Editing a minibinder against Pseudomonas RNA 3'-terminal-phosphate cyclase

The target is RNA 3'-terminal-phosphate cyclase (ATP) from Pseudomonas.

Target sequence: MGQDLILIDGTEGGGQVLRTALSLSMITGQAFRMTGIRGKRSRPGLLRQHLTAVRAAAEICGAKVLGAELNSTAIGFRPGAVKAGEYSFAIGTAGSTILVRRFRPIA

Starting binder sequence: MSEKDIKEFLVSFVVKLESEFELDDEEEFTEEDAKKVIKIMIEFLKNAKKKYDVTNEELEDLMDNMITLEAILPNVSDEKLSVIISELEKFINQ

Every structure and every verdict on binding here is computed rather than measured.

The first variant gives the binder phenylalanine in place of Leu10, leucine in place of Glu26 and glutamate in place of Pro74. Leu10 rests against target Ile27 and Ile106, Pro74 meets target Arg19, and Glu26 has no regular partner. The combination is computed to be unfavorable, so the starting design remains the incumbent, the best so far and the basis for the next variant. No reliable bound structure emerges to show which edit is responsible.

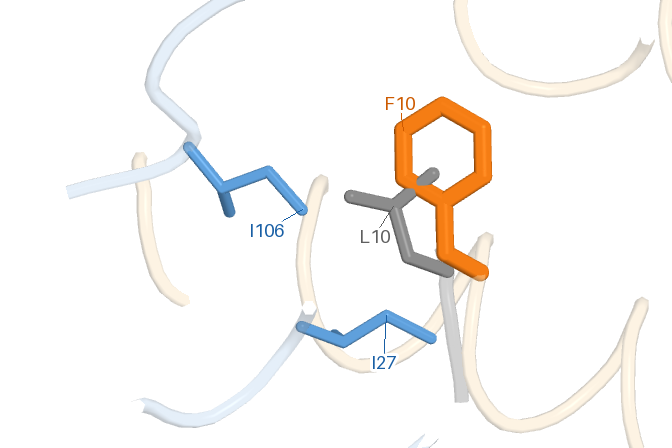
Phenylalanine in place of Leu10 near target Ile27 and Ile106, with the old side chain gray, the new one orange and target residues blue. Only one of the repeated predictions is pictured each time, with dashes for its possible hydrogen bonds; the text follows the consensus of the predictions, so the two can differ.

Phenylalanine in place of Leu10 now comes with methionine in place of Val14, which touches target Ser23 and Leu24. This pair is computed to be strongly unfavorable. The binder cannot be placed with confidence, perhaps because two larger side chains crowd the face of its first helix.

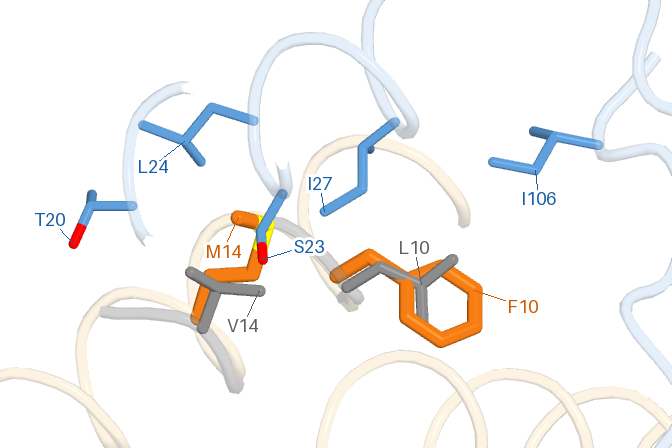
Methionine in place of Val14 and phenylalanine in place of Leu10, overlaid on the earlier pose near target Ser23, Leu24 and Ile27.

Next come lysine in place of Glu18 and histidine in place of Met63. Glu18 touches target Thr20 and hydrogen-bonds through its backbone to target Gln16, while Met63 makes no lasting contact. The result is computed to be highly unfavorable, with no dependable pose. A positive charge near target Arg19 is one possible cause.

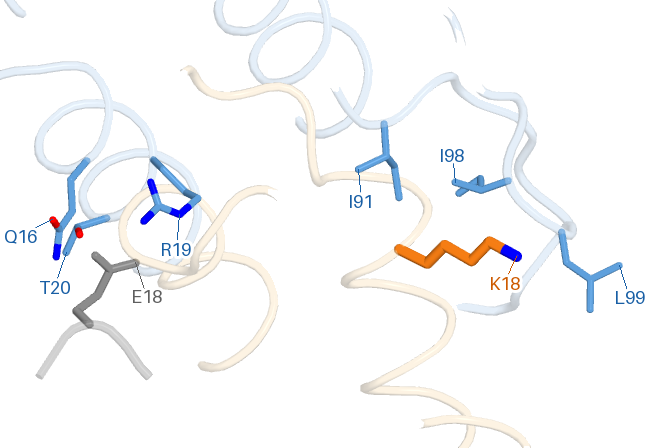
Lysine in place of Glu18, overlaid on the earlier pose near target Gln16, Arg19 and Thr20.

Another variant has isoleucine in place of Thr68, glutamine in place of Asn75 and lysine in place of Ser82. Thr68, in the third helix, lies against target Phe103 and hydrogen-bonds to the backbone of target Arg102. Asn75, in a loop, grazes target Gln49, and Ser82 has no consistent partner. The set is computed to be favorable, and all three edits enter the incumbent.

Ile68 gives up the hydrogen bond but stays against target Phe103, Gln75 settles onto target Gln49, and Lys82 remains unengaged. Elsewhere, binder Leu23 gains a backbone hydrogen bond to target Arg19, binder Asp64 loses its salt bridge to target Arg104, and binder Ile6 and Leu69 lose some packing. A nonpolar neighbor for the aromatic ring and glutamine's longer reach may outweigh these losses, though no edit is tested alone.

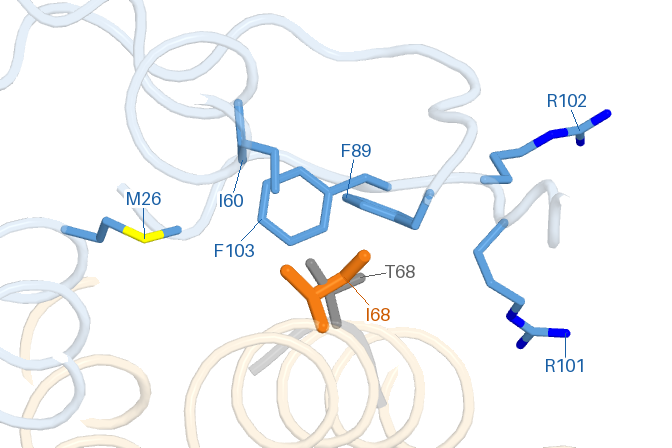
Isoleucine in place of Thr68, with target Ile60, Arg102 and Phe103.

On this background, arginine in place of Leu10 is paired with methionine in place of Gln75. The leucine contacts target Ile27 and Ile106, and the glutamine target Gln49. The variant is computed to be strongly unfavorable, and its contacts are uncertain. Burying a charge between isoleucines is probably costly, and losing the glutamine's amide may add to that.

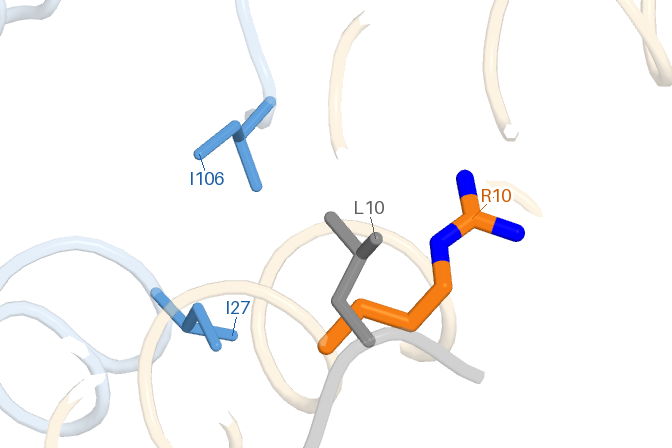
Arginine in place of Leu10, overlaid on the earlier pose near target Ile27 and Ile106.

Methionine in place of Glu3 accompanies serine in place of Phe21. Glu3 touches target Ala107, and Phe21, in the binder's strand, makes a backbone hydrogen bond to target Gln16. Together they are computed to be very unfavorable, leaving no trustworthy complex. Serine could make the same backbone bond, so the ring may matter for holding the strand in shape.

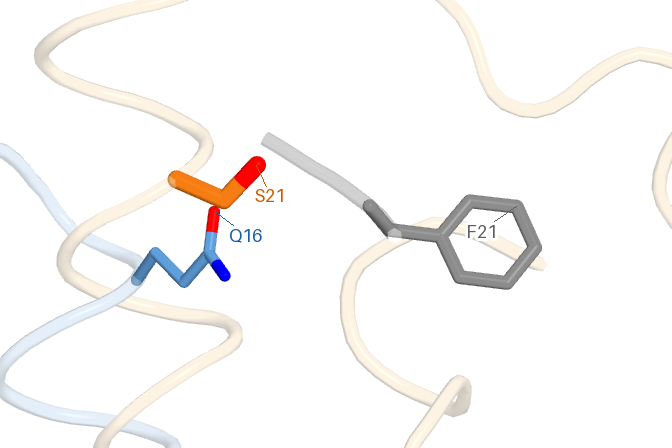
Serine in place of Phe21, overlaid on the earlier pose near target Gln16.

The same strand position takes tyrosine in place of Phe21, along with tyrosine in place of Ile85, which meets target Leu99 from the fourth helix. This is computed to be markedly unfavorable. The binding geometry is unresolved, but either the added hydroxyl at 21 or the ring at 85 might lack room.

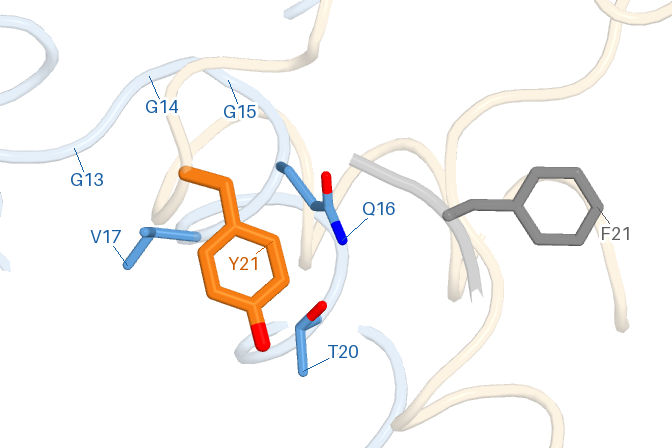
Tyrosine in place of Phe21, overlaid on the earlier pose near target Gly15, Gln16 and Val17.

Threonine in place of Glu18 is combined with phenylalanine in place of Ile68. In the incumbent, Glu18 hydrogen-bonds to target Thr20 and Ile68 leans on target Phe103. The pair is computed to be strongly unfavorable, with no clear docking position. Threonine may be too short to keep the bond, or phenylalanine too large for isoleucine's space.

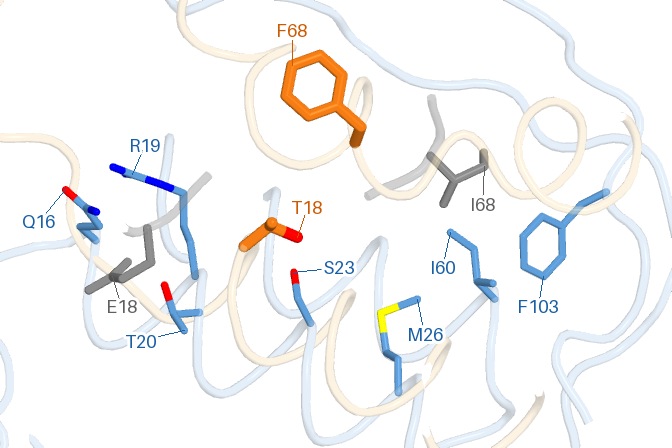
Phenylalanine in place of Ile68 and threonine in place of Glu18, overlaid on the earlier pose near target Thr20, Ile60 and Phe103.

Two acids become amides, with asparagine in place of both Asp61 and Asp78. Asp61 touches target Arg104, while Asp78 touches and hydrogen-bonds to target Thr97. The change is computed to be roughly neutral, and the incumbent stays. Both asparagines keep the packing, although the hydrogen bond disappears, suggesting that neither it nor these charges contribute much here.

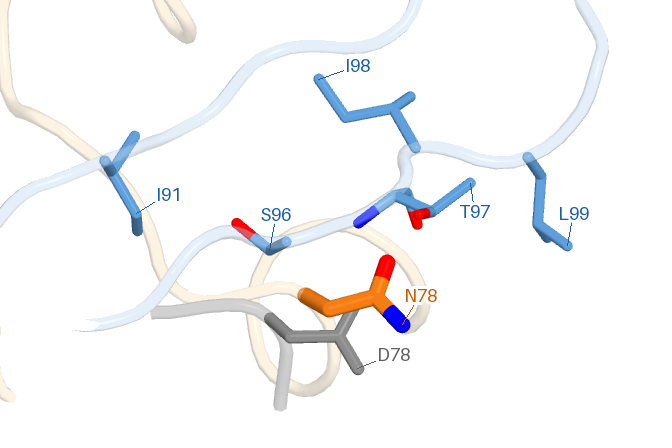
Asparagine in place of Asp78, with target Ser96, Thr97 and Ile98.

The next variant carries lysine in place of Glu3, alanine in place of Leu69 and arginine in place of Ile72. Glu3 contacts target Ala107, Leu69 target Ser23 and Ile27, and Ile72 target Ala53. It is computed to be highly unfavorable and yields no reliable pose. Shrinking one nonpolar side chain and charging another plausibly spoils the third helix's fit.

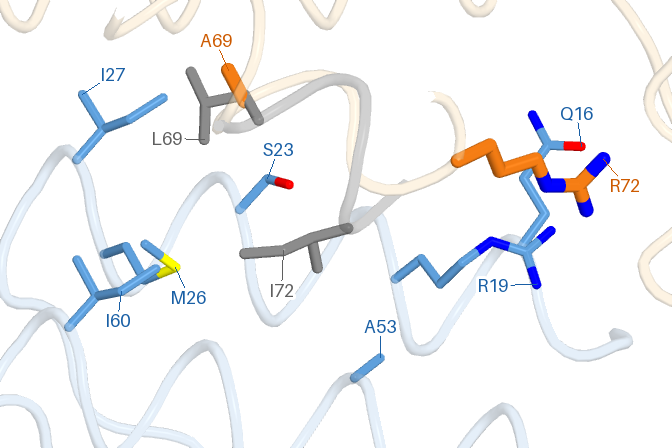
Arginine in place of Ile72 and alanine in place of Leu69, overlaid on the earlier pose near target Ser23, Ile27 and Ala53.

Arginine in place of Ile72 also appears with glutamate in place of Asp25. This loop aspartate forms salt bridges with target Arg19, Arg38 and Arg41, and hydrogen bonds with target Gly15, Gln49 and His50. The outcome is computed to be strongly unfavorable, and the new contacts cannot be trusted. An extra methylene could misalign that polar network, but Arg72 alone might account for the loss.

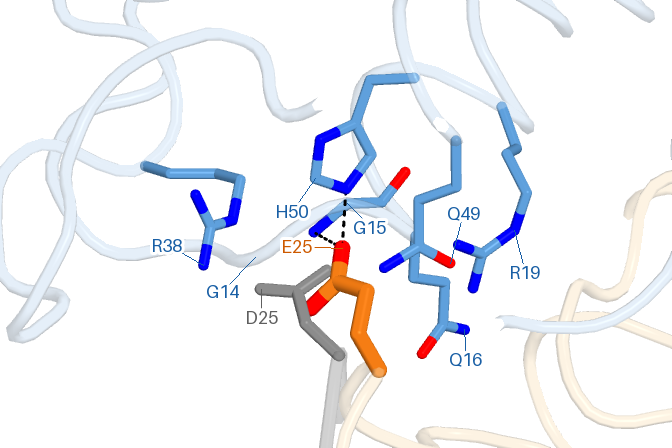
Glutamate in place of Asp25, with target Gly15, Arg19, Arg38 and His50.

Glycine in place of Val14 comes with threonine in place of both Ile72 and Ile85. Val14 sits against target Ser23 and Leu24, and the isoleucines against target Ala53 and Leu99, respectively. The trio is computed to be very unfavorable, with no settled binding mode. Each edit removes nonpolar surface, and glycine may also loosen the first helix.

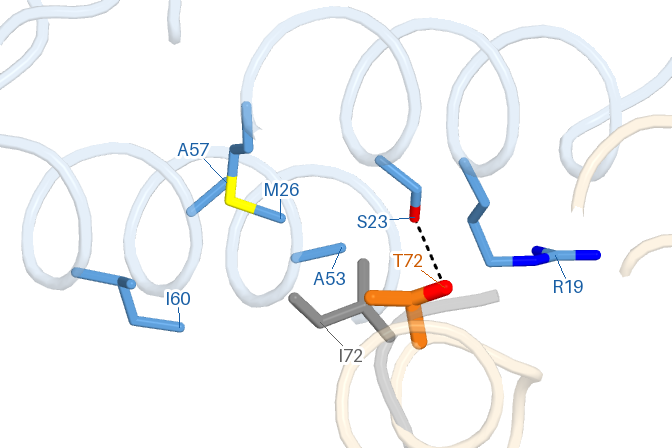
Threonine in place of Ile72, with target Met26, Ala53 and Ala57.

A further variant has aspartate in place of Lys7, leucine in place of Phe21 and glutamate in place of Leu23. Lys7 lies along target Ile27, Ile106 and Ala107. Both strand residues make backbone hydrogen bonds to target Gln16, and Leu23 also to target Arg19. These edits are computed to be strongly unfavorable. No convincing complex forms in the prediction, possibly because the new side chains unsettle the strand that presents those bonds.

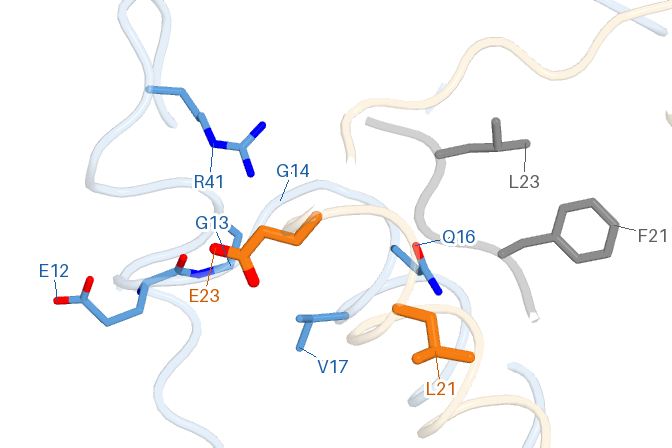
Glutamate in place of Leu23 and leucine in place of Phe21, overlaid on the earlier pose near target Glu12, Gln16 and Arg41.

Tryptophan in place of Asp25 joins isoleucine in place of Leu81. Asp25 engages the target's arginine cluster and His50, and Leu81 touches target Leu99. The pair is computed to be highly unfavorable, and the binder's placement is uncertain. A bulky neutral ring cannot make aspartate's salt bridges, which makes it the likelier cause.

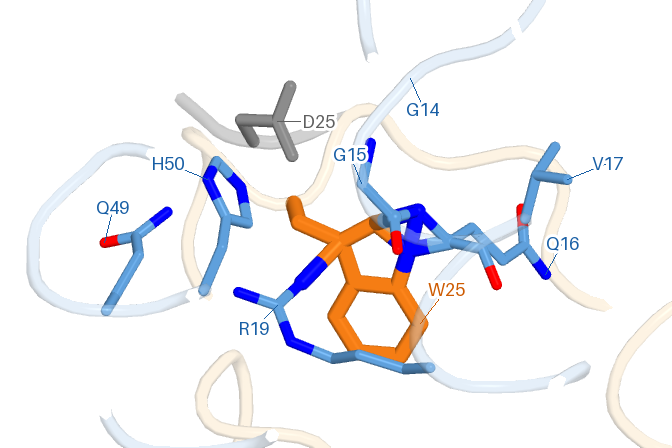
Tryptophan in place of Asp25, with target Gly15, Arg19, Gln49 and His50.

Tryptophan in place of Glu18 is tried with methionine in place of Val76. Glu18 hydrogen-bonds to target Thr20, whereas Val76 only brushes target Ile91. This variant is computed to be markedly unfavorable, without a dependable pose. Lysine, threonine and tryptophan all remove the carboxylate at 18, hinting that it matters, although each comes with other edits.

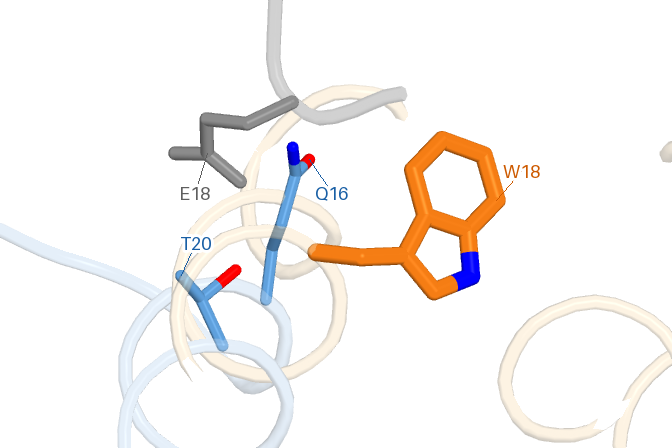
Tryptophan in place of Glu18, overlaid on the earlier pose near target Gln16 and Thr20.

Threonine in place of Glu18 returns with aspartate in place of Glu8 and asparagine in place of Asp64. Glu18 meets target Thr20, Glu8 has no stable partner, and Asp64 forms a salt bridge with target Arg101. The combination is computed to be strongly unfavorable, and its interface is undefined. Losing Glu18 is again a plausible reason, though the effects cannot be separated.

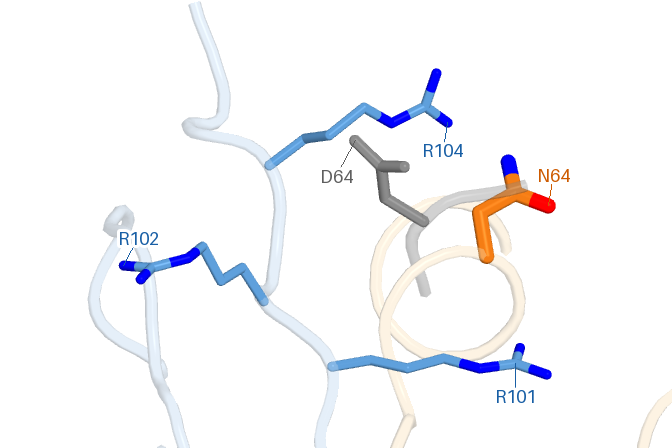
Asparagine in place of Asp64, with target Arg101, Arg102 and Arg104.

Glutamate in place of Lys7 is paired with phenylalanine in place of Pro74. Lys7 contacts target Ile27, Ile106 and Ala107, while Pro74 now only skims target Arg19. The pair is computed to be strongly favorable, and both edits pass into the incumbent.

Glu7 lies against target Thr28 and Ile106, and Phe74 finds no lasting partner. Nearby packing grows, as binder Ile6, Val14 and Leu69 reach target Ile106, Ile27 and Phe103, respectively. The edited residues' own contacts do not explain so large a gain. Glutamate may suit the arginine-rich target, or replacing proline may let the helices seat better.

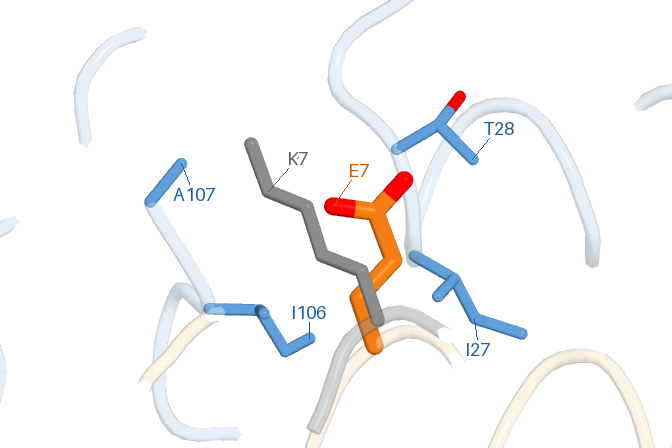
Glutamate in place of Lys7, with target Ile27, Thr28, Ile106 and Ala107.

Phenylalanine in place of Leu23 comes with asparagine in place of Asp64. At this stage Leu23 makes a backbone hydrogen bond to target Gln16, and Asp64 a salt bridge with target Arg101. The variant is computed to be favorable and becomes the incumbent.

Phe23 keeps that backbone bond and adds one to target Arg19, as does binder Asp24. Binder Leu73 shifts its packing from target Arg19 to Ser23, and Asn64 merely grazes target Arg102. The ring may steady the strand enough to offset the lost salt bridge, though either edit could be responsible. Asn64 is tolerated here, which suggests that its companions drove the earlier loss.

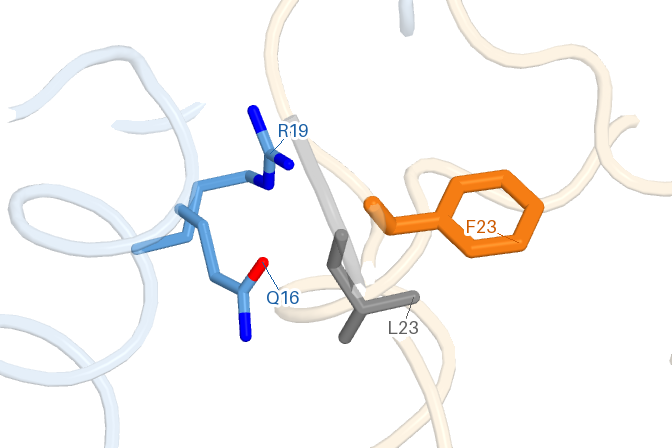
Phenylalanine in place of Leu23, with target Gln16 and Arg19.

This incumbent is the best design overall and is computed to be far more favorable than the start. It carries Glu7, Phe23, Asn64, Ile68, Phe74, Gln75 and Lys82.

Final binder sequence: MSEKDIEEFLVSFVVKLESEFEFDDEEEFTEEDAKKVIKIMIEFLKNAKKKYDVTNEELEDLMNNMIILEAILFQVSDEKLKVIISELEKFINQ

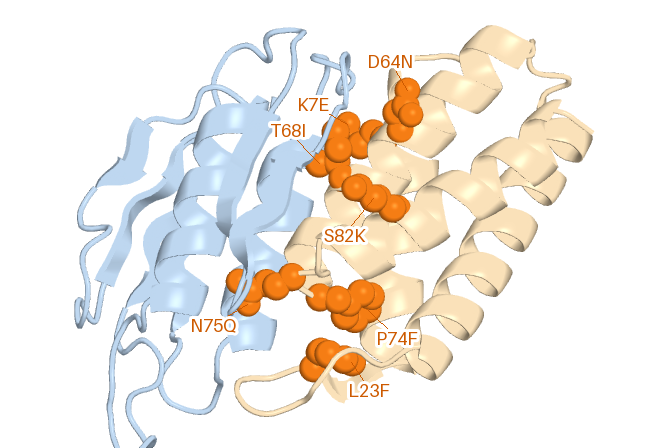
The whole final complex, with the target pale blue, the binder pale orange and side chains that differ from the start as orange spheres.

Against this target, the predictions favor medium-sized aliphatic side chains on the binder's helices. Binder Leu10, Val11, Val14 and Leu69 cover the patch around target Ser23, Leu24 and Ile27, while binder Ile68 meets target Ile60 and Phe103, and binder Ile72 meets target Ala56.

At the polar site, they favor short acids at binder positions 24 and 25, facing target Arg38 and Arg41, and phenylalanines at 21 and 23 on a strand whose backbone bonds to target Gln16 and Arg19. Binder Gln75 adds hydrogen bonds to target Arg19 and Gln49. Binder Glu7 and Phe74 are favored as a pair, while the charges at 61, 64 and 78 appear dispensable.

Since every variant combines edits, the cautions are inferences. The predictions favor keeping Asp25, Phe21 and Glu18, even though Glu18 ends without a steady target contact, and they argue against charging, enlarging or trimming the binder's aliphatic contacts at 10, 14, 69 and 72.